# Nanobody mutants against a Thermotogaceae DUF1844 protein

A tryptophan on one helix was the landmark of the site on this target, a DUF1844 domain-containing protein from Thermotogaceae. In the starting design, a nanobody of 116 residues, aromatic side chains and a proline gathered around its ring. Every structure and every effect on binding described here was computed, and none was measured.

Target sequence: MEEKKEKLSMKDLILLFFSTISARCWARLGLTEDEYGDFYQDLEEARLGIDMLDAIFNKIKGLVDEEVRREMEGVLSTLKLNYFHQYQKSKKKETKNA

Starting nanobody: QLQLVESGGGLVQAGGSLRLSCTASGSAFWMGWFRQGPGKEREFVAYIIVRDGSTYYADSVKGRFTISRDNAKNTLYLQMNSLKSEDTAVYYCAAYPGPYSFRRVWGKGTRVTVSS

Co-folded model of the target and the binder:
Amino acid sequence: MEEKKEKLSMKDLILLFFSTISARCWARLGLTEDEYGDFYQDLEEARLGIDMLDAIFNKIKGLVDEEVRREMEGVLSTLKLNYFHQYQKSKKKETKNA
Amino acid sequence: QLQLVESGGGLVQAGGSLRLSCTASGSAFWMGWFRQGPGKEREFVAYIIVRDGSTYYADSVKGRFTISRDNAKNTLYLQMNSLKSEDTAVYYCAAYPGPYSFRRVWGKGTRVTVSS
């Protein structure tokens, strides 16, 4: 029987985690509501999540189809870009006595 | 499902201006423009955070392009001024409708050709 497997694969579980961590990264960047409905920025938490997504992507990128790989790469690069911008913005606020 | 429809592309002389539009059929928290030049990979151009209207640009377009959004019309704009031949590309509107999917929604793109 050729197939795709009929049971949830480890790849499917990893992609679920990737999606969930990605959502938390957006929230910790302060760009979406968190689990309490608040906008709360914690860039250290965002960076931790992004580093984990990067590690997951690099381990799995050769095991998923091309469309999924590009989607994972796309959100990862976009999160990194948004982290850079939020970090720079917060750094300017720290040096400005307001 | 969120759909994005771009318009406004065309042929323009170097130094000229063009305004692109992207109408969204639903909500998003992040919207942006990307472009793909001939033989090149798709690259970031600009994005806007829907919540607070803050905008960010690639260095190559900073000062020449302006991203904006009309909330009432659910439409994203890209005003492109001082166009150069290296701006020739297919321009794509992109959005993240919600944070729980890592799948970015894309429009079909609109072609911009900058002639010398």
């Amino acid at each position: 029987m050729e197939e795709k497997k009929e049971k949830l694969s480890m790849k499917d579980l990893i992609l679920l985690f990737f999606s969930t961590i990605s959502a938390r990264c957006w929230a910790r960047l302060g760009l979406t509501e968190d689990e309490y409905g608040d906008f709360y920025q914690d860039l250290e938490e965002a960076r931790l999540g992004i580093d984990m997504l990067d590690a997951i992507f690099n381990k799995i990128k050769g095991l998923v189809d091309e469309e999924v790989r590009r989607e994972m790469e796309g959100v990862l690069s976009t999160l990194k870009l948004n982290y850079f911008h939020q970090y720079q913005k917060s750094k300017k606020k720290e040096t400005k006595n307001a | 499902q969120l759909q994005l429809v771009e318009s406004g592309g065309g042929l323009v002389q170097a130094g000229g201006s063009l305004r692109l539009s992207c109408t969204a059929s639903g909500s998003a928290f992040w919207m942006g423009w990307f472009r793909q030049g001939p033989g090149k990979e798709r690259e970031f151009v600009a994005y806007i955070i829907v919540r607070d209207g803050s905008t960010y640009y690639a260095d190559s377009v900073k000062g020449r392009f302006t991203i904006s959004r009309d909330n009432a019309k659910n439409t994203l704009y890209l005003q492109m001024n001082s166009l150069k031949s290296e701006d020739t590309a297919v321009y794509y509107c992109a959005a993240y409708p919600g944070p729980y999917s890592f799948r970015r929604v894309w429009g079909k793109g609109t072609r911009v050709t900058v002639s010398s």

Residues are numbered sequentially along each chain, without an antibody numbering scheme, which makes the landmark target Trp26. Each mutant was made from the current lead and compared with it, beginning with the starting design.

## Arg103 to Tyr and Arg104 to Ser

Swapping in Tyr for Arg103 and Ser for Arg104 left the nanobody a far weaker predicted binder. In the lead, binder Arg103 lay against target Glu71 and formed a salt bridge with it, while Arg104 hydrogen-bonded to target Thr78. The mutant could not be placed reliably on the target. Removing both positive charges near a glutamate may have been costly, but the effects of the two mutations could not be separated, and neither was kept.

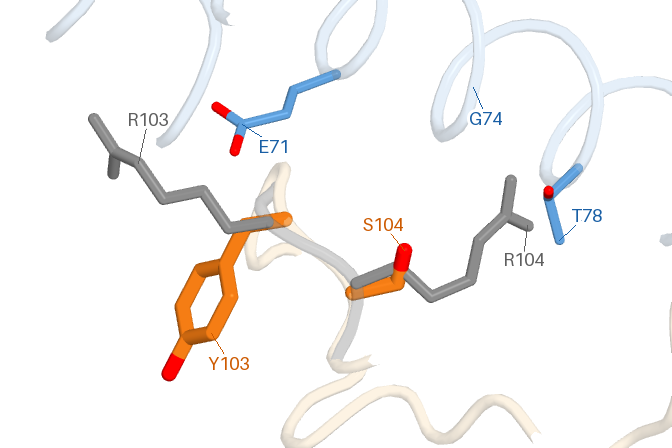
Arg103 to Tyr and Arg104 to Ser, overlaid on the earlier pose, with old side chains in gray, new ones in orange and target Glu71, Gly74 and Thr78 in blue. The close-ups each come from a single predicted structure, whose polar contacts are dashed; the description keeps to bonds found in a majority of the models.

## Trp30 to Pro and Tyr47 to Trp

Next came Trp30 to Pro with Tyr47 to Trp, which badly hurt predicted binding. Binder Trp30 had rested against target Trp26 and Thr78 and hydrogen-bonded to Asn82. Binder Tyr47 had touched target Leu81, Asn82 and His85, with hydrogen bonds to Asn82 and His85. No dependable pose emerged, and the lead stood. Proline can disrupt a β-strand and tryptophan needs more room than tyrosine, so either could have been responsible.

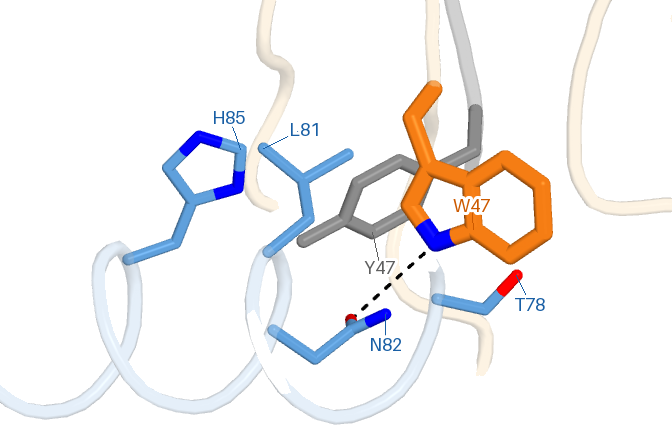
Tyr47 to Trp beside target Thr78, Leu81, Asn82 and His85.

## Phe29 to Leu and Arg104 to Gln

After Phe29 to Leu and Arg104 to Gln, the nanobody was predicted to hold the target far more loosely than the current lead did. Binder Phe29 had sat against target Trp26 and Thr32, and Arg104 had bonded to target Thr78. Leucine lacks a flat aromatic face and glutamine lacks a charge, but the mutant's placement was too uncertain to show which loss mattered. Both mutations were dropped.

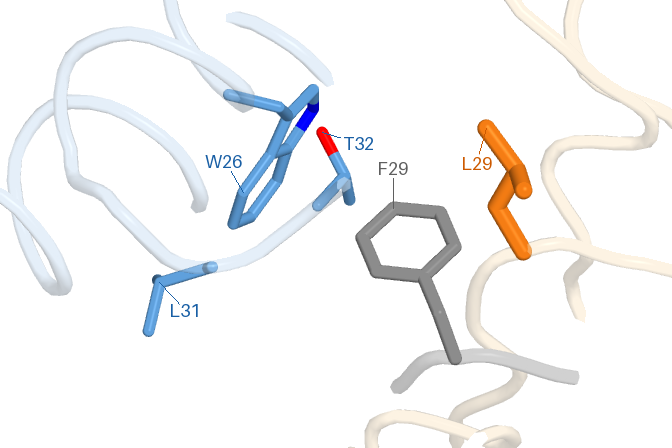
Phe29 to Leu beside target Trp26, Leu31 and Thr32.

## Ile49 to Phe

Changing Ile49 to Phe made a much weaker predicted binder. Binder Ile49 had made a hydrophobic contact with Leu31, in a target loop, whereas the mutant had no convincing pose. Phenylalanine is also hydrophobic, so its size or shape was the likelier problem. Isoleucine stayed.

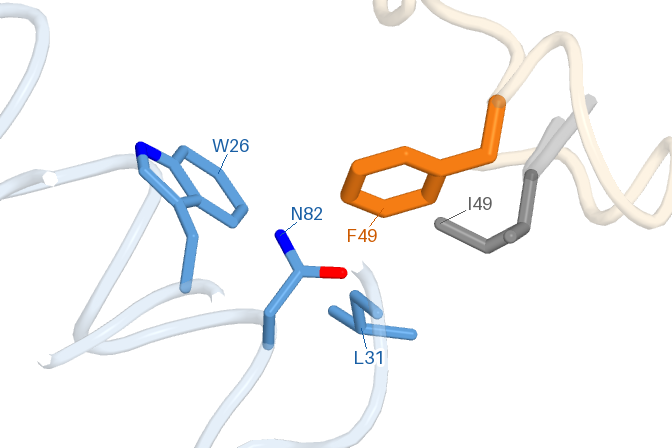
Ile49 to Phe with target Trp26, Leu31 and Asn82.

## Ile49 to Gly

As for Ile49 to Gly, it severely hurt computed binding and was discarded. Glycine left no side chain to meet target Leu31, and the complex could not be modelled with confidence. Together with the phenylalanine result, this suggested that the position needed to be filled without being crowded, although added backbone flexibility may also have contributed.

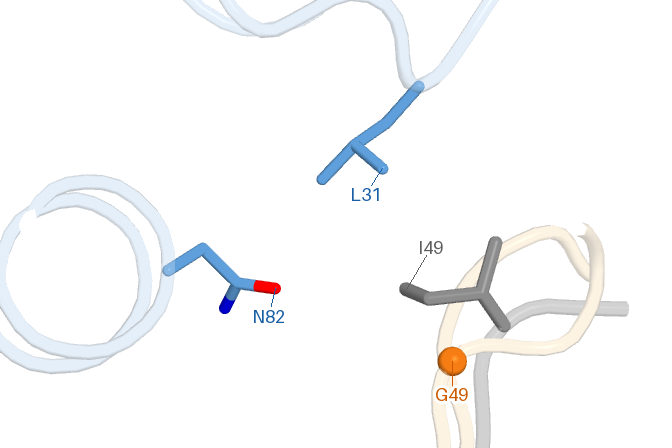
Ile49 to Gly with target Leu31 and Asn82.

## Arg51 to Gln

After Arg51 to Gln, the modelled nanobody held on more tightly than the current lead did. Binder Arg51 had leaned on target Phe39, and the glutamine reached both Phe39 and Leu31. A shorter, neutral side chain may have settled more easily against these hydrophobic loop residues.

Contacts also shifted elsewhere, so the gain may not have been purely local. Binder Trp30 traded its packing against target Thr78 for a hydrogen bond, and binder Tyr47 also bonded to Thr78. Binder Ile49 took over from Tyr47 in packing against target Asn82, and binder Phe44 lost touch with target Leu81. This mutant became the lead.

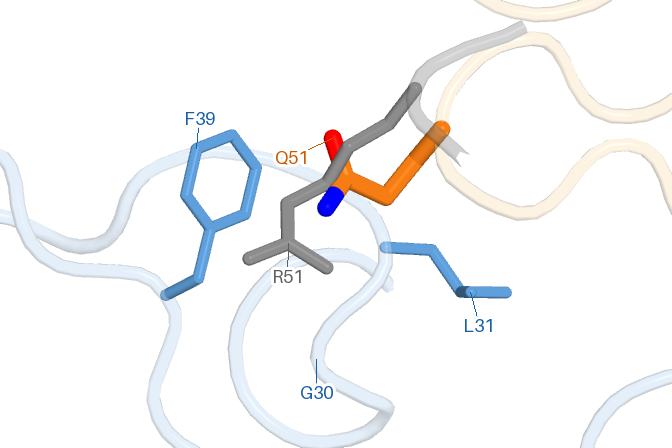
Arg51 to Gln near target Gly30, Leu31 and Phe39.

## Tyr47 to His and Gln51 to Arg

Swapping in His for Tyr47 and Arg for Gln51 gave a stronger predicted binder, which became the lead. Binder Tyr47 had hydrogen-bonded to target Thr78 and Asn82 and lain against Thr78 and Leu81. Histidine kept the Asn82 bond and the Leu81 contact. The restored Arg51 touched target Leu31 and Phe39, as glutamine had, and added a hydrogen bond to the backbone of target Gly30.

This mutant differed from the starting design only by His47, so its advantage over the start belonged to that residue. A compact polar ring may have suited the space beside Asn82 better.

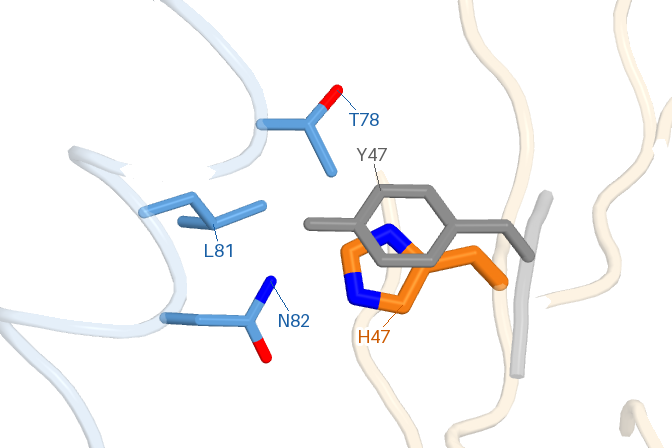
Tyr47 to His facing target Thr78, Leu81 and Asn82.

## Asp52 to Phe

The next mutation, Asp52 to Phe, hurt predicted binding. Binder Asp52 had formed a salt bridge with target Lys89, whereas phenylalanine lay against target Leu31 and Phe39. Binder Tyr56 also lost its contact with target Leu81 and its hydrogen bond to His85. The new hydrophobic contact apparently did not repay these losses, and Asp52 was retained.

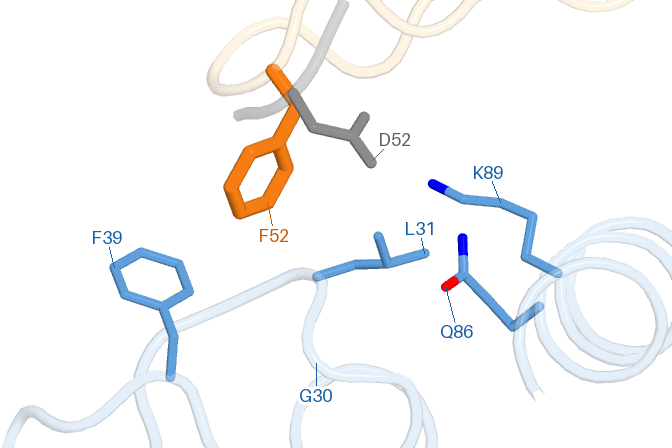
Asp52 to Phe among target Gly30, Leu31, Phe39, Gln86 and Lys89.

## Phe102 to Asp

After Phe102 to Asp, the predicted grip was far looser than the current lead's. Binder Phe102 had nestled among target Phe18, Ser19, Val68, Glu71, Met72 and Val75, a largely hydrophobic patch between helices. The mutant gave no trustworthy pose and was set aside. Aspartate probably forfeited that packing while bringing a negative charge close to Glu71.

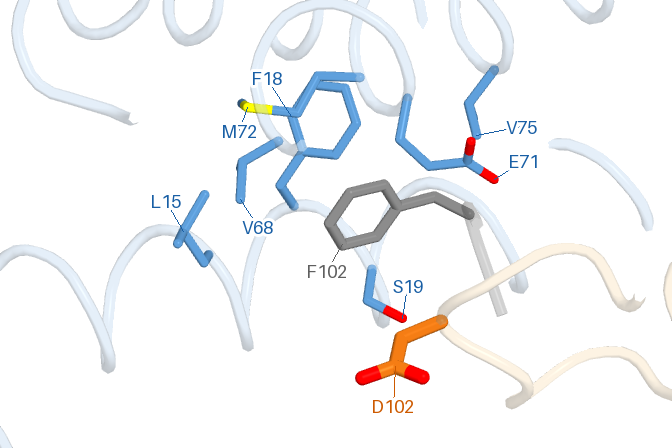
Phe102 to Asp among target Leu15, Phe18, Ser19, Val68, Glu71, Met72 and Val75.

## Ile49 to Thr and Phe102 to Tyr

Introducing Ile49 to Thr and Phe102 to Tyr left a weaker predicted binder. Thr49 still met target Leu31. Tyr102 stayed against target Phe18, Glu71, Met72 and Val75 but lost Ser19 and Val68, perhaps because its hydroxyl fitted the patch poorly.

Elsewhere, binder Ser54 gained a hydrogen bond to target Lys89, the backbone of binder Tyr100 bonded to target Ser19, and binder Arg103 formed a salt bridge with target Glu67. Binder Tyr56 lost its packing against target Asn82 and its bond to His85. Neither mutation could be blamed alone, and neither was carried forward.

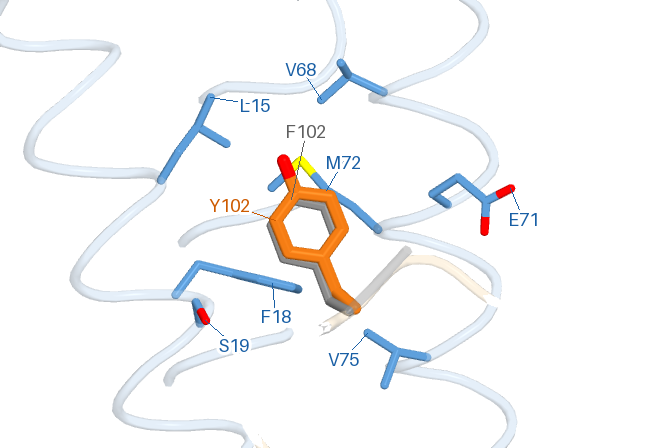
Phe102 to Tyr among target Leu15, Phe18, Ser19, Val68, Glu71, Met72 and Val75.

## Ile49 to Tyr

Then came Ile49 to Tyr, which greatly hurt modelled binding. The isoleucine had touched target Leu31, but no reliable contacts could be assigned to the tyrosine. The result echoed phenylalanine and supported the inference that an aromatic ring was too bulky here. The lead was unchanged.

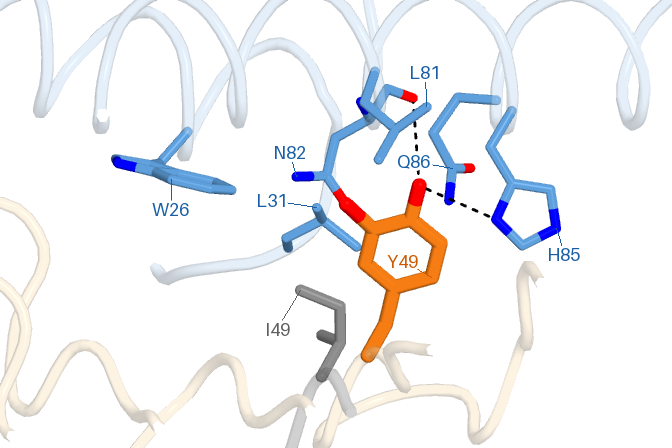
Ile49 to Tyr with target Trp26, Leu31, Leu81, Asn82, His85 and Gln86.

## Arg51 to Ser and Arg103 to Tyr

After Arg51 to Ser and Arg103 to Tyr, the nanobody was expected to hold on more tightly than the current lead did, and both mutations were kept. Binder Arg51 had bonded to the backbone of target Gly30 and touched Leu31 and Phe39. Serine bonded to the Leu31 backbone instead and stayed against Phe39. Binder Arg103 had rested on target Glu71, and the tyrosine covered Val68 as well. Binder Tyr100 lost contact with target Thr20.

Either the new backbone bond or the broader packing could have supplied the gain. Because Tyr103 was accommodated here, Arg104 to Ser became the likelier culprit in the first mutant, although the backgrounds differed.

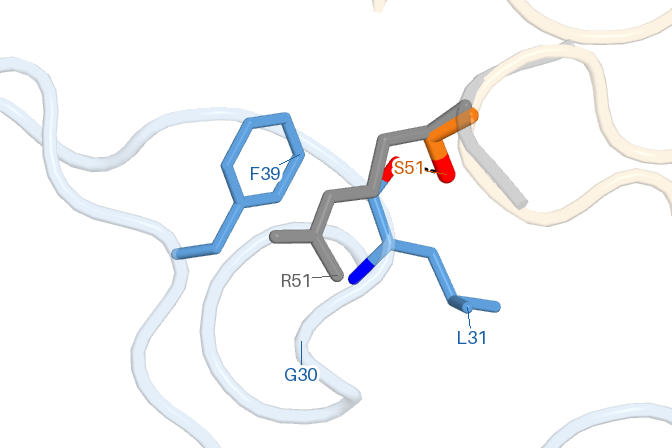
Arg51 to Ser near target Gly30, Leu31 and Phe39.

## Tyr96 to Gln and Arg104 to Leu

Swapping in Gln for Tyr96 and Leu for Arg104 produced a far weaker predicted binder. Binder Tyr96 had lain against target Val75 and hydrogen-bonded to its backbone. In this lead, binder Arg104 held target Glu71 through a salt bridge and a hydrogen bond from its own backbone. The mutant had no well-defined pose and was dropped. Every mutant lacking Arg104 had fared very poorly, which suggested that it mattered, though it was never changed alone.

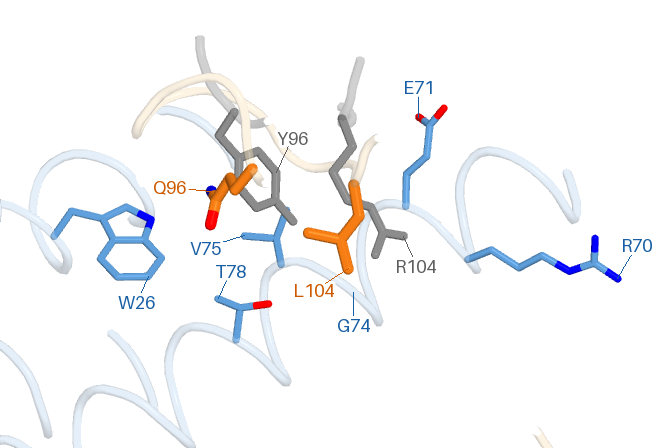
Tyr96 to Gln and Arg104 to Leu with target Trp26, Arg70, Glu71, Gly74, Val75 and Thr78.

## His47 to Leu

In the case of His47 to Leu, computed binding suffered heavily. Binder His47 had hydrogen-bonded to target Asn82, which a leucine side chain cannot do. Losing that bond was a plausible cause, though the mutant's position on the target remained unresolved. Histidine stayed.

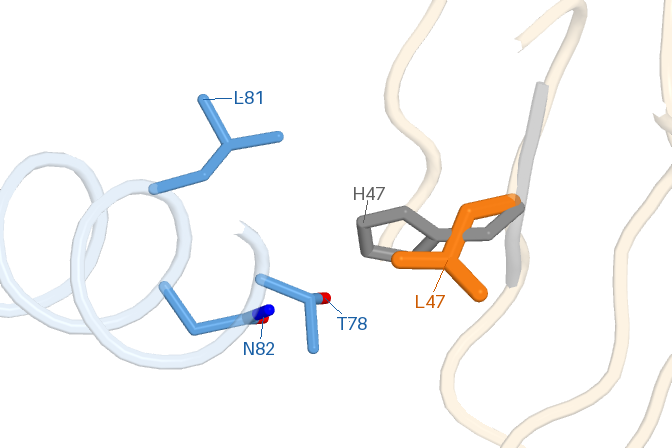
His47 to Leu, overlaid on the earlier pose, with target Thr78, Leu81 and Asn82.

## Trp30 to Ser and Ser54 to His

After Trp30 to Ser and Ser54 to His, the predicted hold was much looser than the current lead's. Binder Trp30 had hydrogen-bonded to target Thr78, while binder Ser54 had only grazed target His85. No credible pose was found, and both mutations were dropped. Removal of the large indole seemed the likelier cause, but the pairing could not establish it.

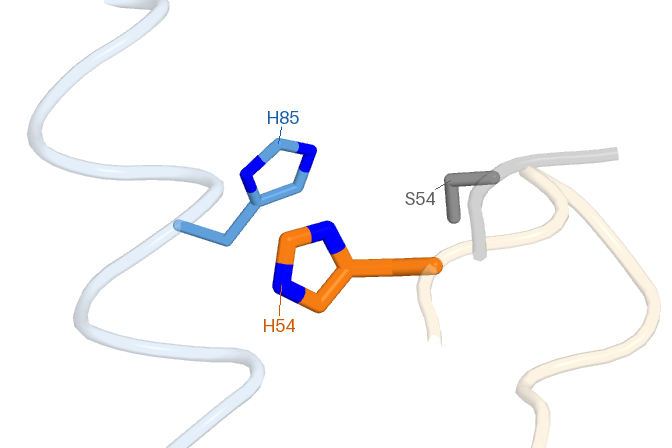
Ser54 to His beside target His85.

## Ser51 to Lys

Changing Ser51 to Lys left the nanobody an about equally good predicted binder. Lysine gave up serine's hydrogen bond to the backbone of target Leu31 and lay along Leu31 and Phe39, while binder Trp30 gained contact with target Trp26. The added packing may have offset the lost bond. The lead kept Ser51.

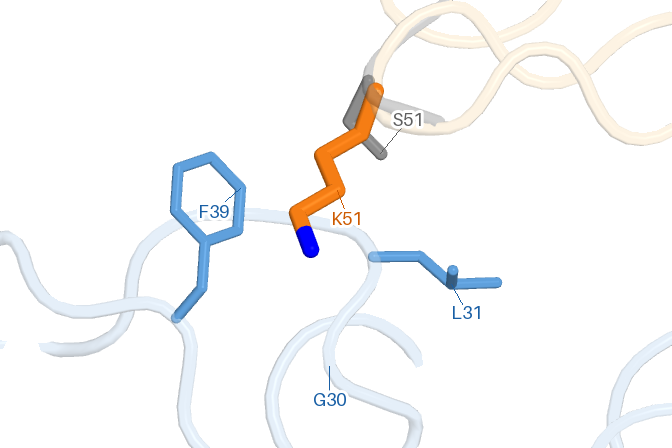
Ser51 to Lys near target Gly30, Leu31 and Phe39.

## The final design and what the predictions favored

The best design overall carried Tyr47 to His, Arg51 to Ser and Arg103 to Tyr. It ranked far above the start in predicted binding, and its interface was modelled with confidence.

Final nanobody: QLQLVESGGGLVQAGGSLRLSCTASGSAFWMGWFRQGPGKEREFVAHIIVSDGSTYYADSVKGRFTISRDNAKNTLYLQMNSLKSEDTAVYYCAAYPGPYSFYRVWGKGTRVTVSS

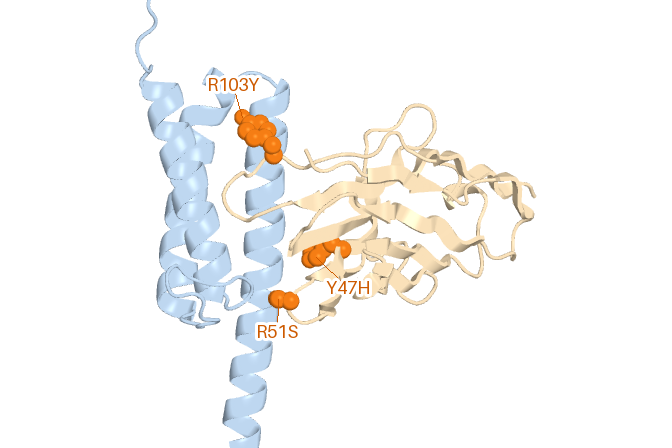
The whole final complex, with the target in pale blue, the binder in pale orange and the side chains that differ from the start as orange spheres.

The predictions favored a binder that covered the target's helices with rings. Binder Phe29 and Pro99 lay against target Trp26 and Thr32, Tyr96 against Val75, and Tyr56 along Leu81, Asn82 and His85. Binder Phe102 filled the hydrophobic patch around target Phe18 and Met72, with Tyr103 beside it on Val68 and Glu71.

They also favored polar partners around that packing: histidine at binder position 47 for target Asn82, aspartate at 52, which had paired with target Lys89, and, on the evidence of double mutants only, Trp30 for target Thr78 and Arg104 for target Glu71. At the target loop, binder position 49 did best with the medium-sized, aliphatic isoleucine, while position 51 accepted polar side chains both short and long.

The changes to avoid, by these predictions, were an aromatic ring or glycine at 49, a negative charge at 102, and hydrophobic replacements for His47 or Asp52.